Side-chain preferences of an antibody Fv modelled against a phage tail protein

An aspartate in a loop near the N terminus is the most distinctive residue of this site on a phage tail protein from Gammaproteobacteria. In the starting model, the heavy chain of an antibody Fv engages both its charged side chain and its backbone. All structures here are computed, and whether a mutation helps or harms binding is a prediction that no experiment has checked.

Target sequence: MRHLAIGDKVFAVSSDTPLTSFERRSSGSWNEVGLIGSARSEKVGRPLDFINISCKWLRDSAFDNVDDLRKMIDVPQQVSDGQGRNLGRWTIKSISEKRSAFINNGKAMVTNLDLGLQEYRGES

Starting Fv: VH: QITLKESGPTLVKPTQTLTLTCTVSGFSVSDRQMNWIRQPPGKALEWLGVIPKIAFPAYNAAFMSRLTITKDNSKNQVVLTMNNMDPVDTATYYCARGLGADVVNSFAYWGQGTLVTVSS VL: DIQMTQSPSSLSASVGDRVTITCKASQDINYWLAWYQQKPGKAPKLLIYDAEVRATGVPDRFSGSGYGTDFTFTISSLQPEDIATYFCQQANFQPLTFGQGTKLEIK

This is the structural model for those sequences.
Amino acid sequence: MRHLAIGDKVFAVSSDTPLTSFERRSSGSWNEVGLIGSARSEKVGRPLDFINISCKWLRDSAFDNVDDLRKMIDVPQQVSDGQGRNLGRWTIKSISEKRSAFINNGKAMVTNLDLGLQEYRGES
Amino acid sequence: QITLKESGPTLVKPTQTLTLTCTVSGFSVSDRQMNWIRQPPGKALEWLGVIPKIAFPAYNAAFMSRLTITKDNSKNQVVLTMNNMDPVDTATYYCARGLGADVVNSFAYWGQGTLVTVSS
Amino acid sequence: DIQMTQSPSSLSASVGDRVTITCKASQDINYWLAWYQQKPGKAPKLLIYDAEVRATGVPDRFSGSGYGTDFTFTISSLQPEDIATYFCQQANFQPLTFGQGTKLEIK
């Protein structure tokens, strides 16, 4: 039932906040260094990972849930997957909210949400 | 000042249902994941489960069939219900919270604990 | 479930001694490890999280290190008030699990 947790915020069907997709991108520590007339690999610090999350929410509670997420921007959060595995610390870098299917009172019945998270490797 | 306090019965007979309440001050339970952890006398701590800000609890599979964790945001309380108590469930029961949203699984805030004895 | 094994189970040392306690995880937990102090009749107190980060207000004589499966907790100069049981805890995967504890006594 549980899909993901960002800090204290859980994404799940039971809270009307299900995920549509989850993507994590990782890159290696080796980088190509261009030299005069040649190139070689140089080990650099491992690039930060990124998580992209897509959601489609069908309840009028979506506004408050997106507002909660906006308050979390720039604040490191522990992220856990639906199996309870610690995925480390992340910051929300971007939130894209698209509302559609408006009804007579101006409420949107569909909210499409895309979250971009960047790995946080801060001080301890 | 953040405080957590467990309350409920200290003696329970086998097969009865235990209900413990964690009352919180200094923050809102609506803003934090809340955990229940127990410690049998002289033994290691056992994590029972967690209830998130808004959503479904996650339980330790060893207790999952008997365990319910709920929240009452209006009273700033978290409630543990554990069915079919057995003498082996005798333990000190704690509610606990992580350090913050960036450190949710290392518990900086604990209640004083309440010893629950299960005996006939 | 991830088993956490502490060594030693009990330890006796003198004031001023350097005390070392080890904790081994049954599988890789990165640095997601915490150390707690527990005095009789009291709740655990968080000392170290993320294997090496001291919690606020914890004296600098307490330190931790390690990565993967092998972790070390050190008290650089034992004080009389350090009599307690010390636990490790993995914070990597649910269910969260604790070591059996190391009871520390002063000679």

Binder residues carry the prefix H: or L: for the heavy or light chain, and target residues have none. Numbering is sequential along each chain. The aspartate, D8, forms a salt bridge with H:R32 and hydrogen bonds with H:Q33 and H:K53. CDR-H2 also covers V10, CDR-H3 meets the strand at Q78, and the light chain lies along Q83 to R89. Each trial makes one mutation in the running best, initially the starting Fv.

In trial 1, L:N92L in CDR-L3 underperforms the starting Fv in silico. The asparagine shares a main-chain hydrogen bond with N86, whereas the leucine variant cannot be placed reliably on the target. Leucine has the same backbone groups, so the polar side chain may matter indirectly, by supporting the shape of the loop.

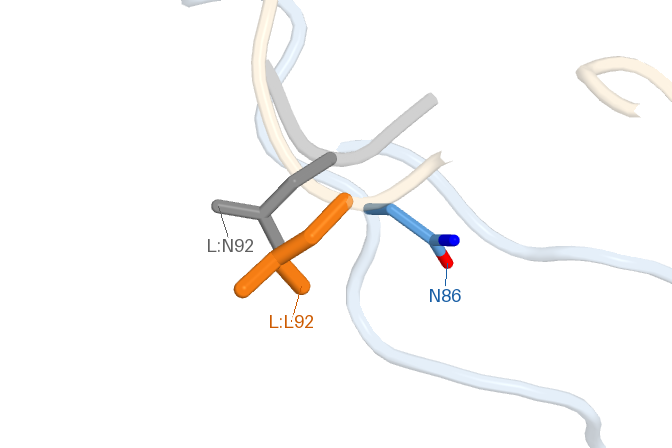
L:N92L beside N86, with the old side chain in gray, the new one in orange and the target in blue. Each close-up shows one of several predicted models, with close polar atoms joined by dashes; the discussion ignores those that don't recur across predictions.

Trial 2 makes H:P52S in CDR-H2, which underperforms in silico. Proline rests against V10, and with serine the binding arrangement becomes uncertain. A small hydroxyl side chain probably offers too little nonpolar surface to this valine.

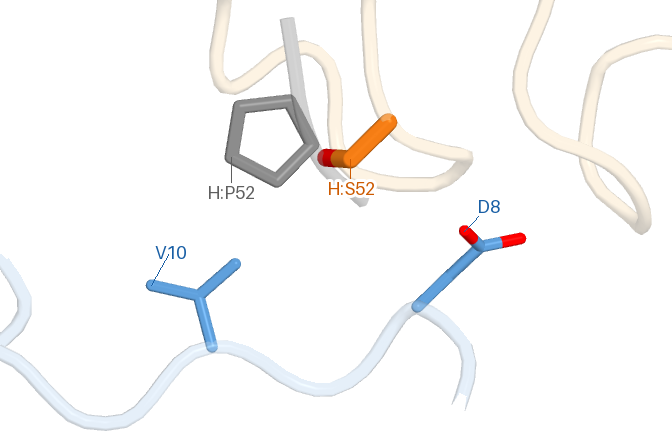
H:P52S with target residues D8 and V10.

With L:F93V, trial 3 performs on a par with the running best in silico, and phenylalanine stays. The ring in CDR-L3 spans Q83, G84 and R85, while valine reaches only R85. The wider coverage of this target loop apparently adds little.

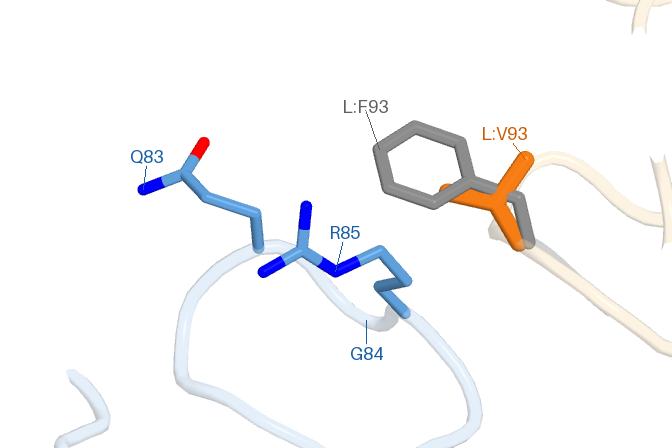
L:F93V with target residues Q83, G84 and R85.

The CDR-H3 mutation H:A101N underperforms in silico in trial 4. Alanine pairs its backbone with that of Q78, but the asparagine variant yields no dependable model of the complex. A larger, polar group may be hard to accommodate where the two main chains approach so closely.

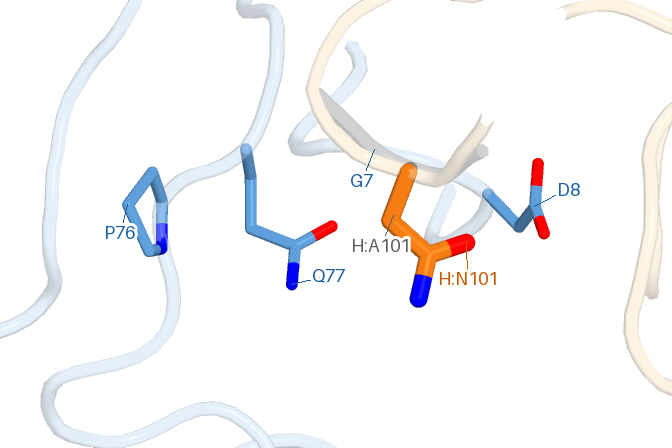
H:A101N with target residues G7, D8, P76 and Q77.

Trial 5 introduces H:V103I in the same loop and underperforms in silico, leaving the starting Fv as the running best. Valine only grazes Q78 and R89, and the placement of the isoleucine variant is unresolved. Such marginal contacts do not explain the cost of an extra methylene group.

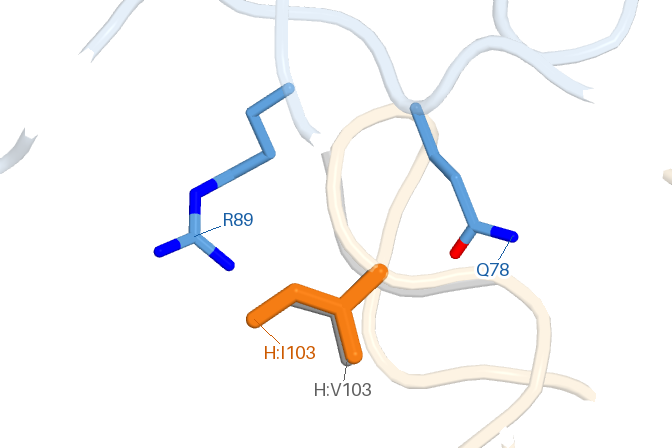
H:V103I with target residues Q78 and R89.

In trial 6, H:A101P outperforms the starting Fv in silico and is carried forward. The main-chain hydrogen bond with Q78 survives, as proline can still accept one through its carbonyl, while H:Q33 loses its packing against D8. The contacts alone do not account for the gain. One possibility is that the ring stiffens CDR-H3 in a shape suited to the target strand.

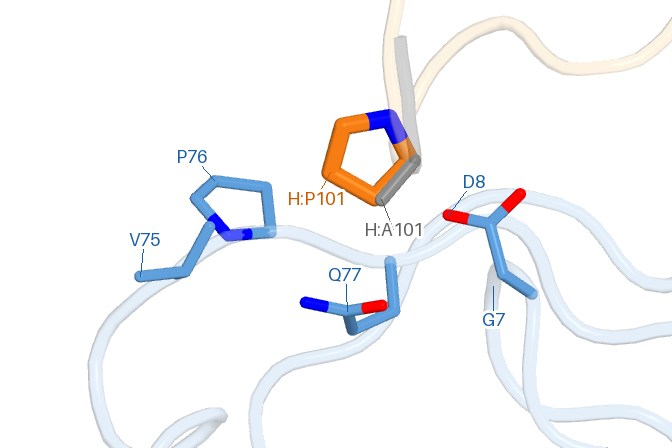
H:A101P with target residues G7, D8, V75, P76 and Q77.

H:P52E, in trial 7, underperforms this new running best in silico. Proline's contact with V10 has no identifiable replacement, because the glutamate variant settles into no clear position. As with serine, a strongly polar group seems a poor partner for the valine.

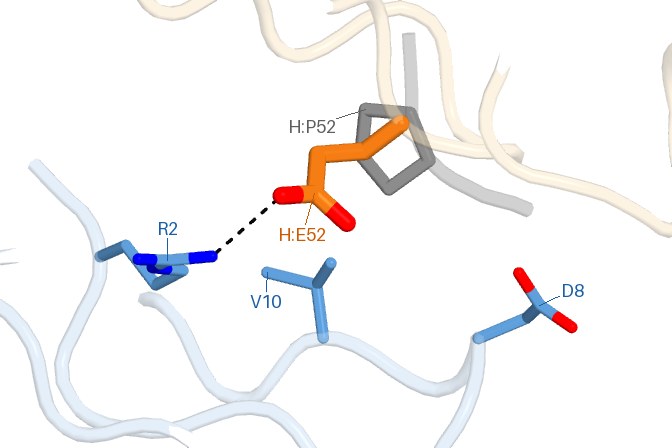
H:P52E with target residues R2, D8 and V10.

Trial 8 applies L:N92L alongside the retained H:P101, and it underperforms in silico by a wide margin. The parent has the backbone bond to N86, and the variant again lacks a trustworthy binding geometry. The change in CDR-H3 evidently does not make leucine acceptable here.

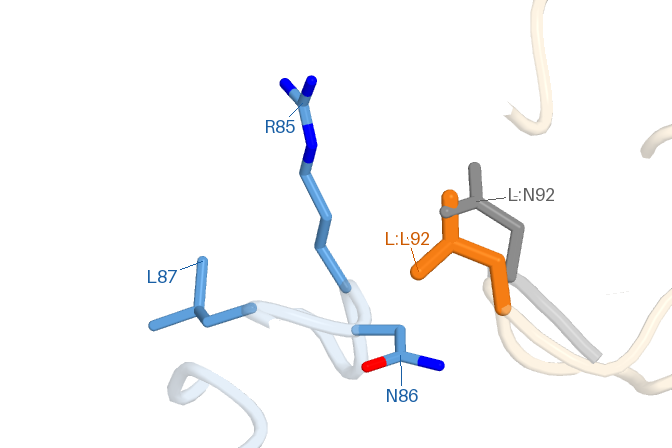
L:N92L laid onto the earlier design's pose, with target residues R85, N86 and L87.

Shortening a CDR-L3 amide by L:Q94N in trial 9 gives a variant that underperforms in silico. Glutamine lies against G84 in the running best, while the contacts of asparagine cannot be assigned with confidence. Both carry the same functional group, which suggests that reach or backbone preference matters.

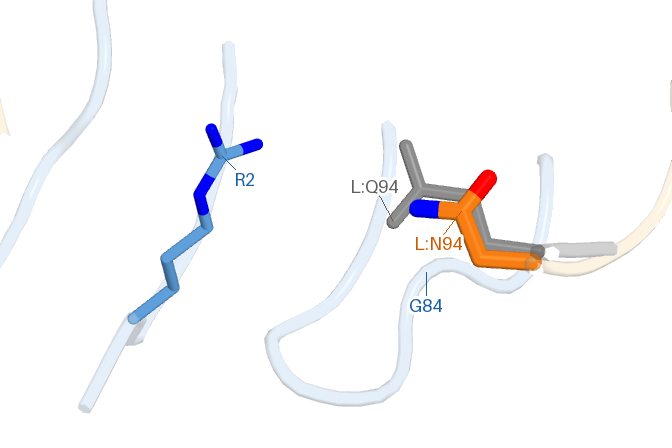
L:Q94N with target residues R2 and G84.

In trial 10, H:P101R greatly underperforms in silico. Proline maintains the backbone pairing with Q78, whereas arginine leaves the complex poorly defined. Its length and charge are plausibly too much for a close-fitting position, in line with the asparagine result.

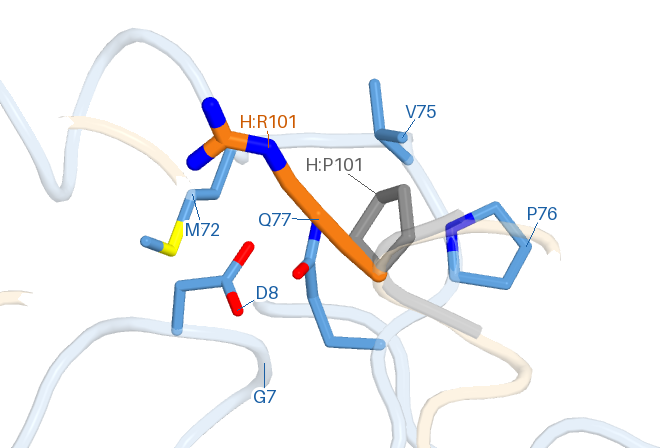
H:P101R with target residues G7, D8, M72, V75, P76 and Q77.

Trial 11 makes H:P52Y, which outperforms in silico by a wide margin and becomes the running best. Tyrosine keeps proline's contact with V10, extends the packing to A5 and hydrogen bonds to R2. Nearby, H:Q33 gains hydrogen bonds to D8 and the G7 backbone, H:F56 trades contact with S14 for M1, and H:A55 leaves V10. The aromatic ring likely supplies the nonpolar surface that serine and glutamate lack, while holding a hydroxyl within reach of the arginine.

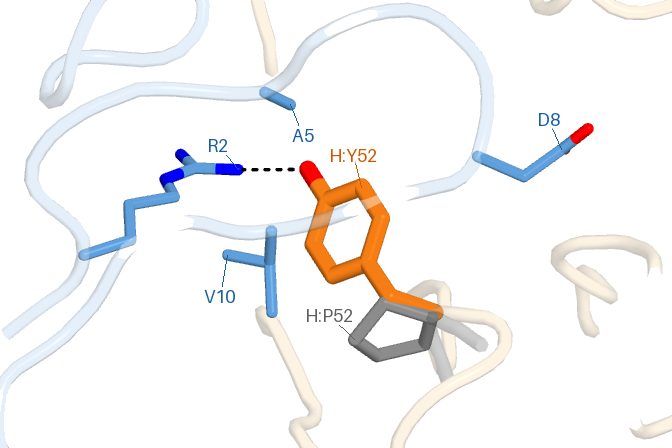
H:P52Y with target residues R2, A5, D8 and V10.

L:F93R roughly matches the running best in silico in trial 12 and is not retained. Like valine, arginine gives up the ring's contacts with Q83 and G84 but still lies against R85. Bringing two positive charges together has no evident net cost, perhaps because both flexible side chains can turn their tips toward solvent.

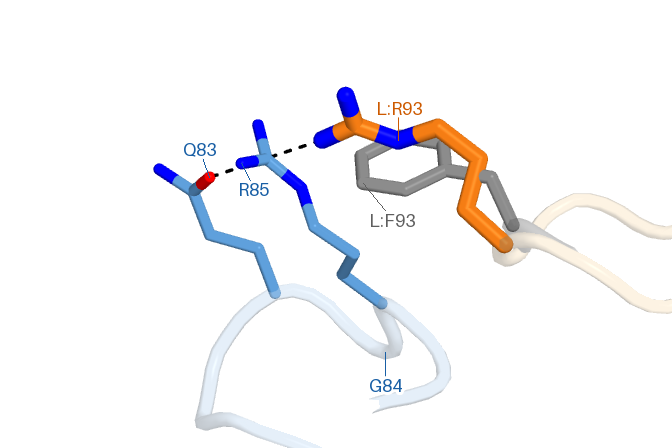
L:F93R with target residues Q83, G84 and R85.

Trial 13 introduces H:P101D, and the variant underperforms severely in silico. Where proline pairs with the Q78 backbone, aspartate gives no credible docked arrangement. Since both charges and a neutral amide all fare poorly, the position appears to require a compact, nonpolar residue.

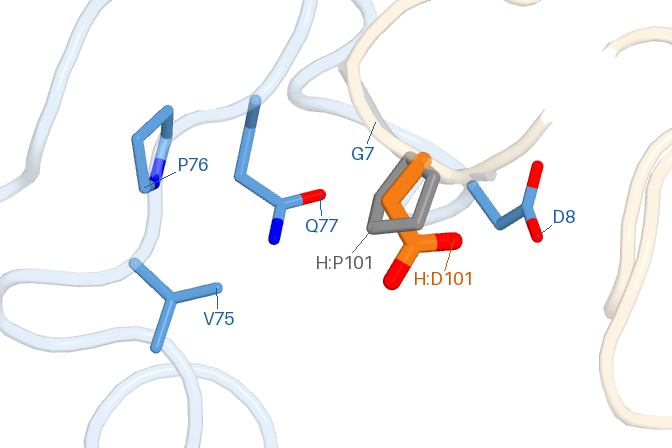
H:P101D with target residues G7, D8, V75, P76 and Q77.

In trial 14, the CDR-H2 mutation H:I54N outperforms the running best in silico and is kept. Isoleucine touches V10 and S15. Asparagine lets go of S15, stays against V10 and adds a hydrogen bond to the V10 backbone, while H:Y52 gains contact with D8. The benefit probably comes from satisfying a main-chain polar group on the target strand, which a hydrocarbon side chain cannot do.

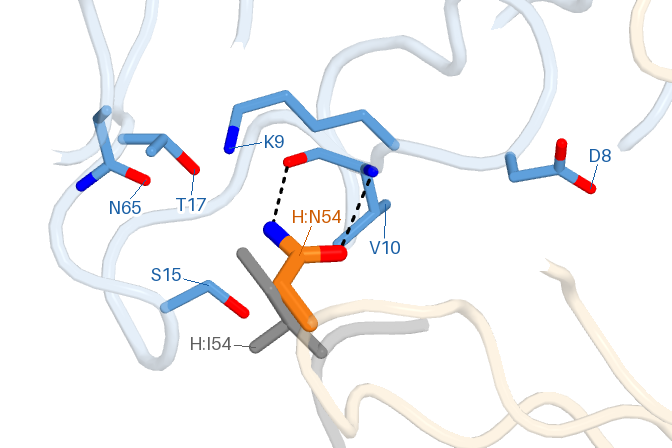
H:I54N with target residues D8, K9, V10, S15, T17 and N65.

With H:Q33R in CDR-H1, trial 15 comes out about level in silico, so glutamine remains. Arginine preserves the bond to the G7 backbone, the packing on D8 and the bond from its own backbone to D8, but loses glutamine's side-chain bond to that aspartate. H:R32 gains packing on D8, while H:Y52 loses its own and H:N54 no longer packs against V10. These changes may roughly cancel.

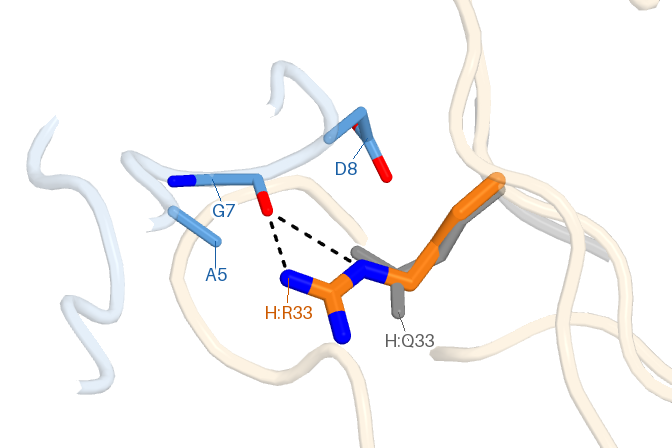
H:Q33R with target residues A5, G7 and D8.

Trial 16 makes H:N54Q, which performs comparably to the running best in silico and is not adopted. The longer amide keeps both the packing and the backbone-directed hydrogen bond at V10 and also touches K9, while H:Y52 loses contact with D8. This suggests that the amide group matters more than its exact reach here.

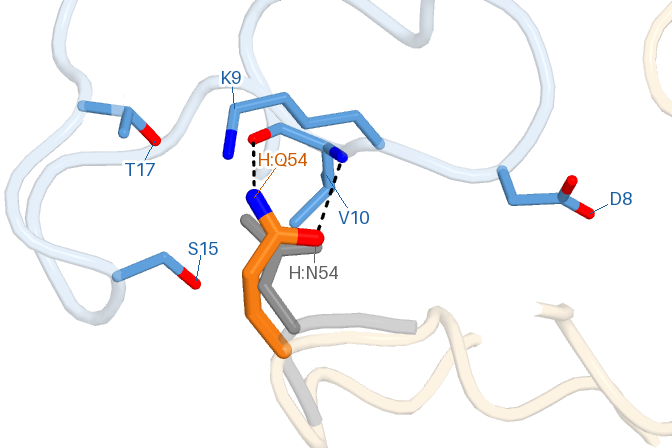
H:N54Q with target residues D8, K9, V10, S15 and T17.

The best design overall is that of trial 14, which carries H:P52Y, H:I54N and H:A101P with an unchanged light chain. It far outperforms the starting Fv in silico, and its interface is predicted with confidence.

Final Fv: VH: QITLKESGPTLVKPTQTLTLTCTVSGFSVSDRQMNWIRQPPGKALEWLGVIYKNAFPAYNAAFMSRLTITKDNSKNQVVLTMNNMDPVDTATYYCARGLGPDVVNSFAYWGQGTLVTVSS VL: DIQMTQSPSSLSASVGDRVTITCKASQDINYWLAWYQQKPGKAPKLLIYDAEVRATGVPDRFSGSGYGTDFTFTISSLQPEDIATYFCQQANFQPLTFGQGTKLEIK

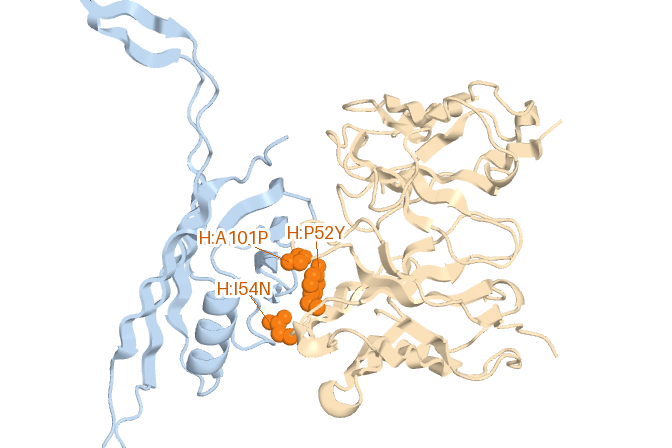
The whole final complex, with the target in pale blue, the binder in pale orange and the side chains that differ from the start as orange spheres.

Taken together, the predictions favor a binder that combines nonpolar packing with hydrogen bonds to the target's main chain. Over the N-terminal segment they favor tyrosine at H:52, covering A5 and V10 and bonding to R2, and an amide of either length at H:54 for the V10 backbone. H:R32, H:Q33 and H:K53 surround D8, and a further arginine at H:33 brings no advantage. At the Q78 strand, H:101 is best compact and nonpolar, with proline ahead of alanine. The salt bridges from H:K53 to D68 and from L:D50 to R89, and the packing of H:F56, H:V104 and L:W32, also support the modelled interface, although no trial tests them.

In the light chain, the predictions favor keeping L:N92 and L:Q94 against N86 and G84, whereas L:93 accepts phenylalanine, valine or arginine. They disfavor serine or glutamate at H:52, asparagine or either charge at H:101, and leucine at L:92. Even the conservative mutations H:V103I and L:Q94N are predicted to weaken binding, so chemical similarity alone is an unreliable guide at this site.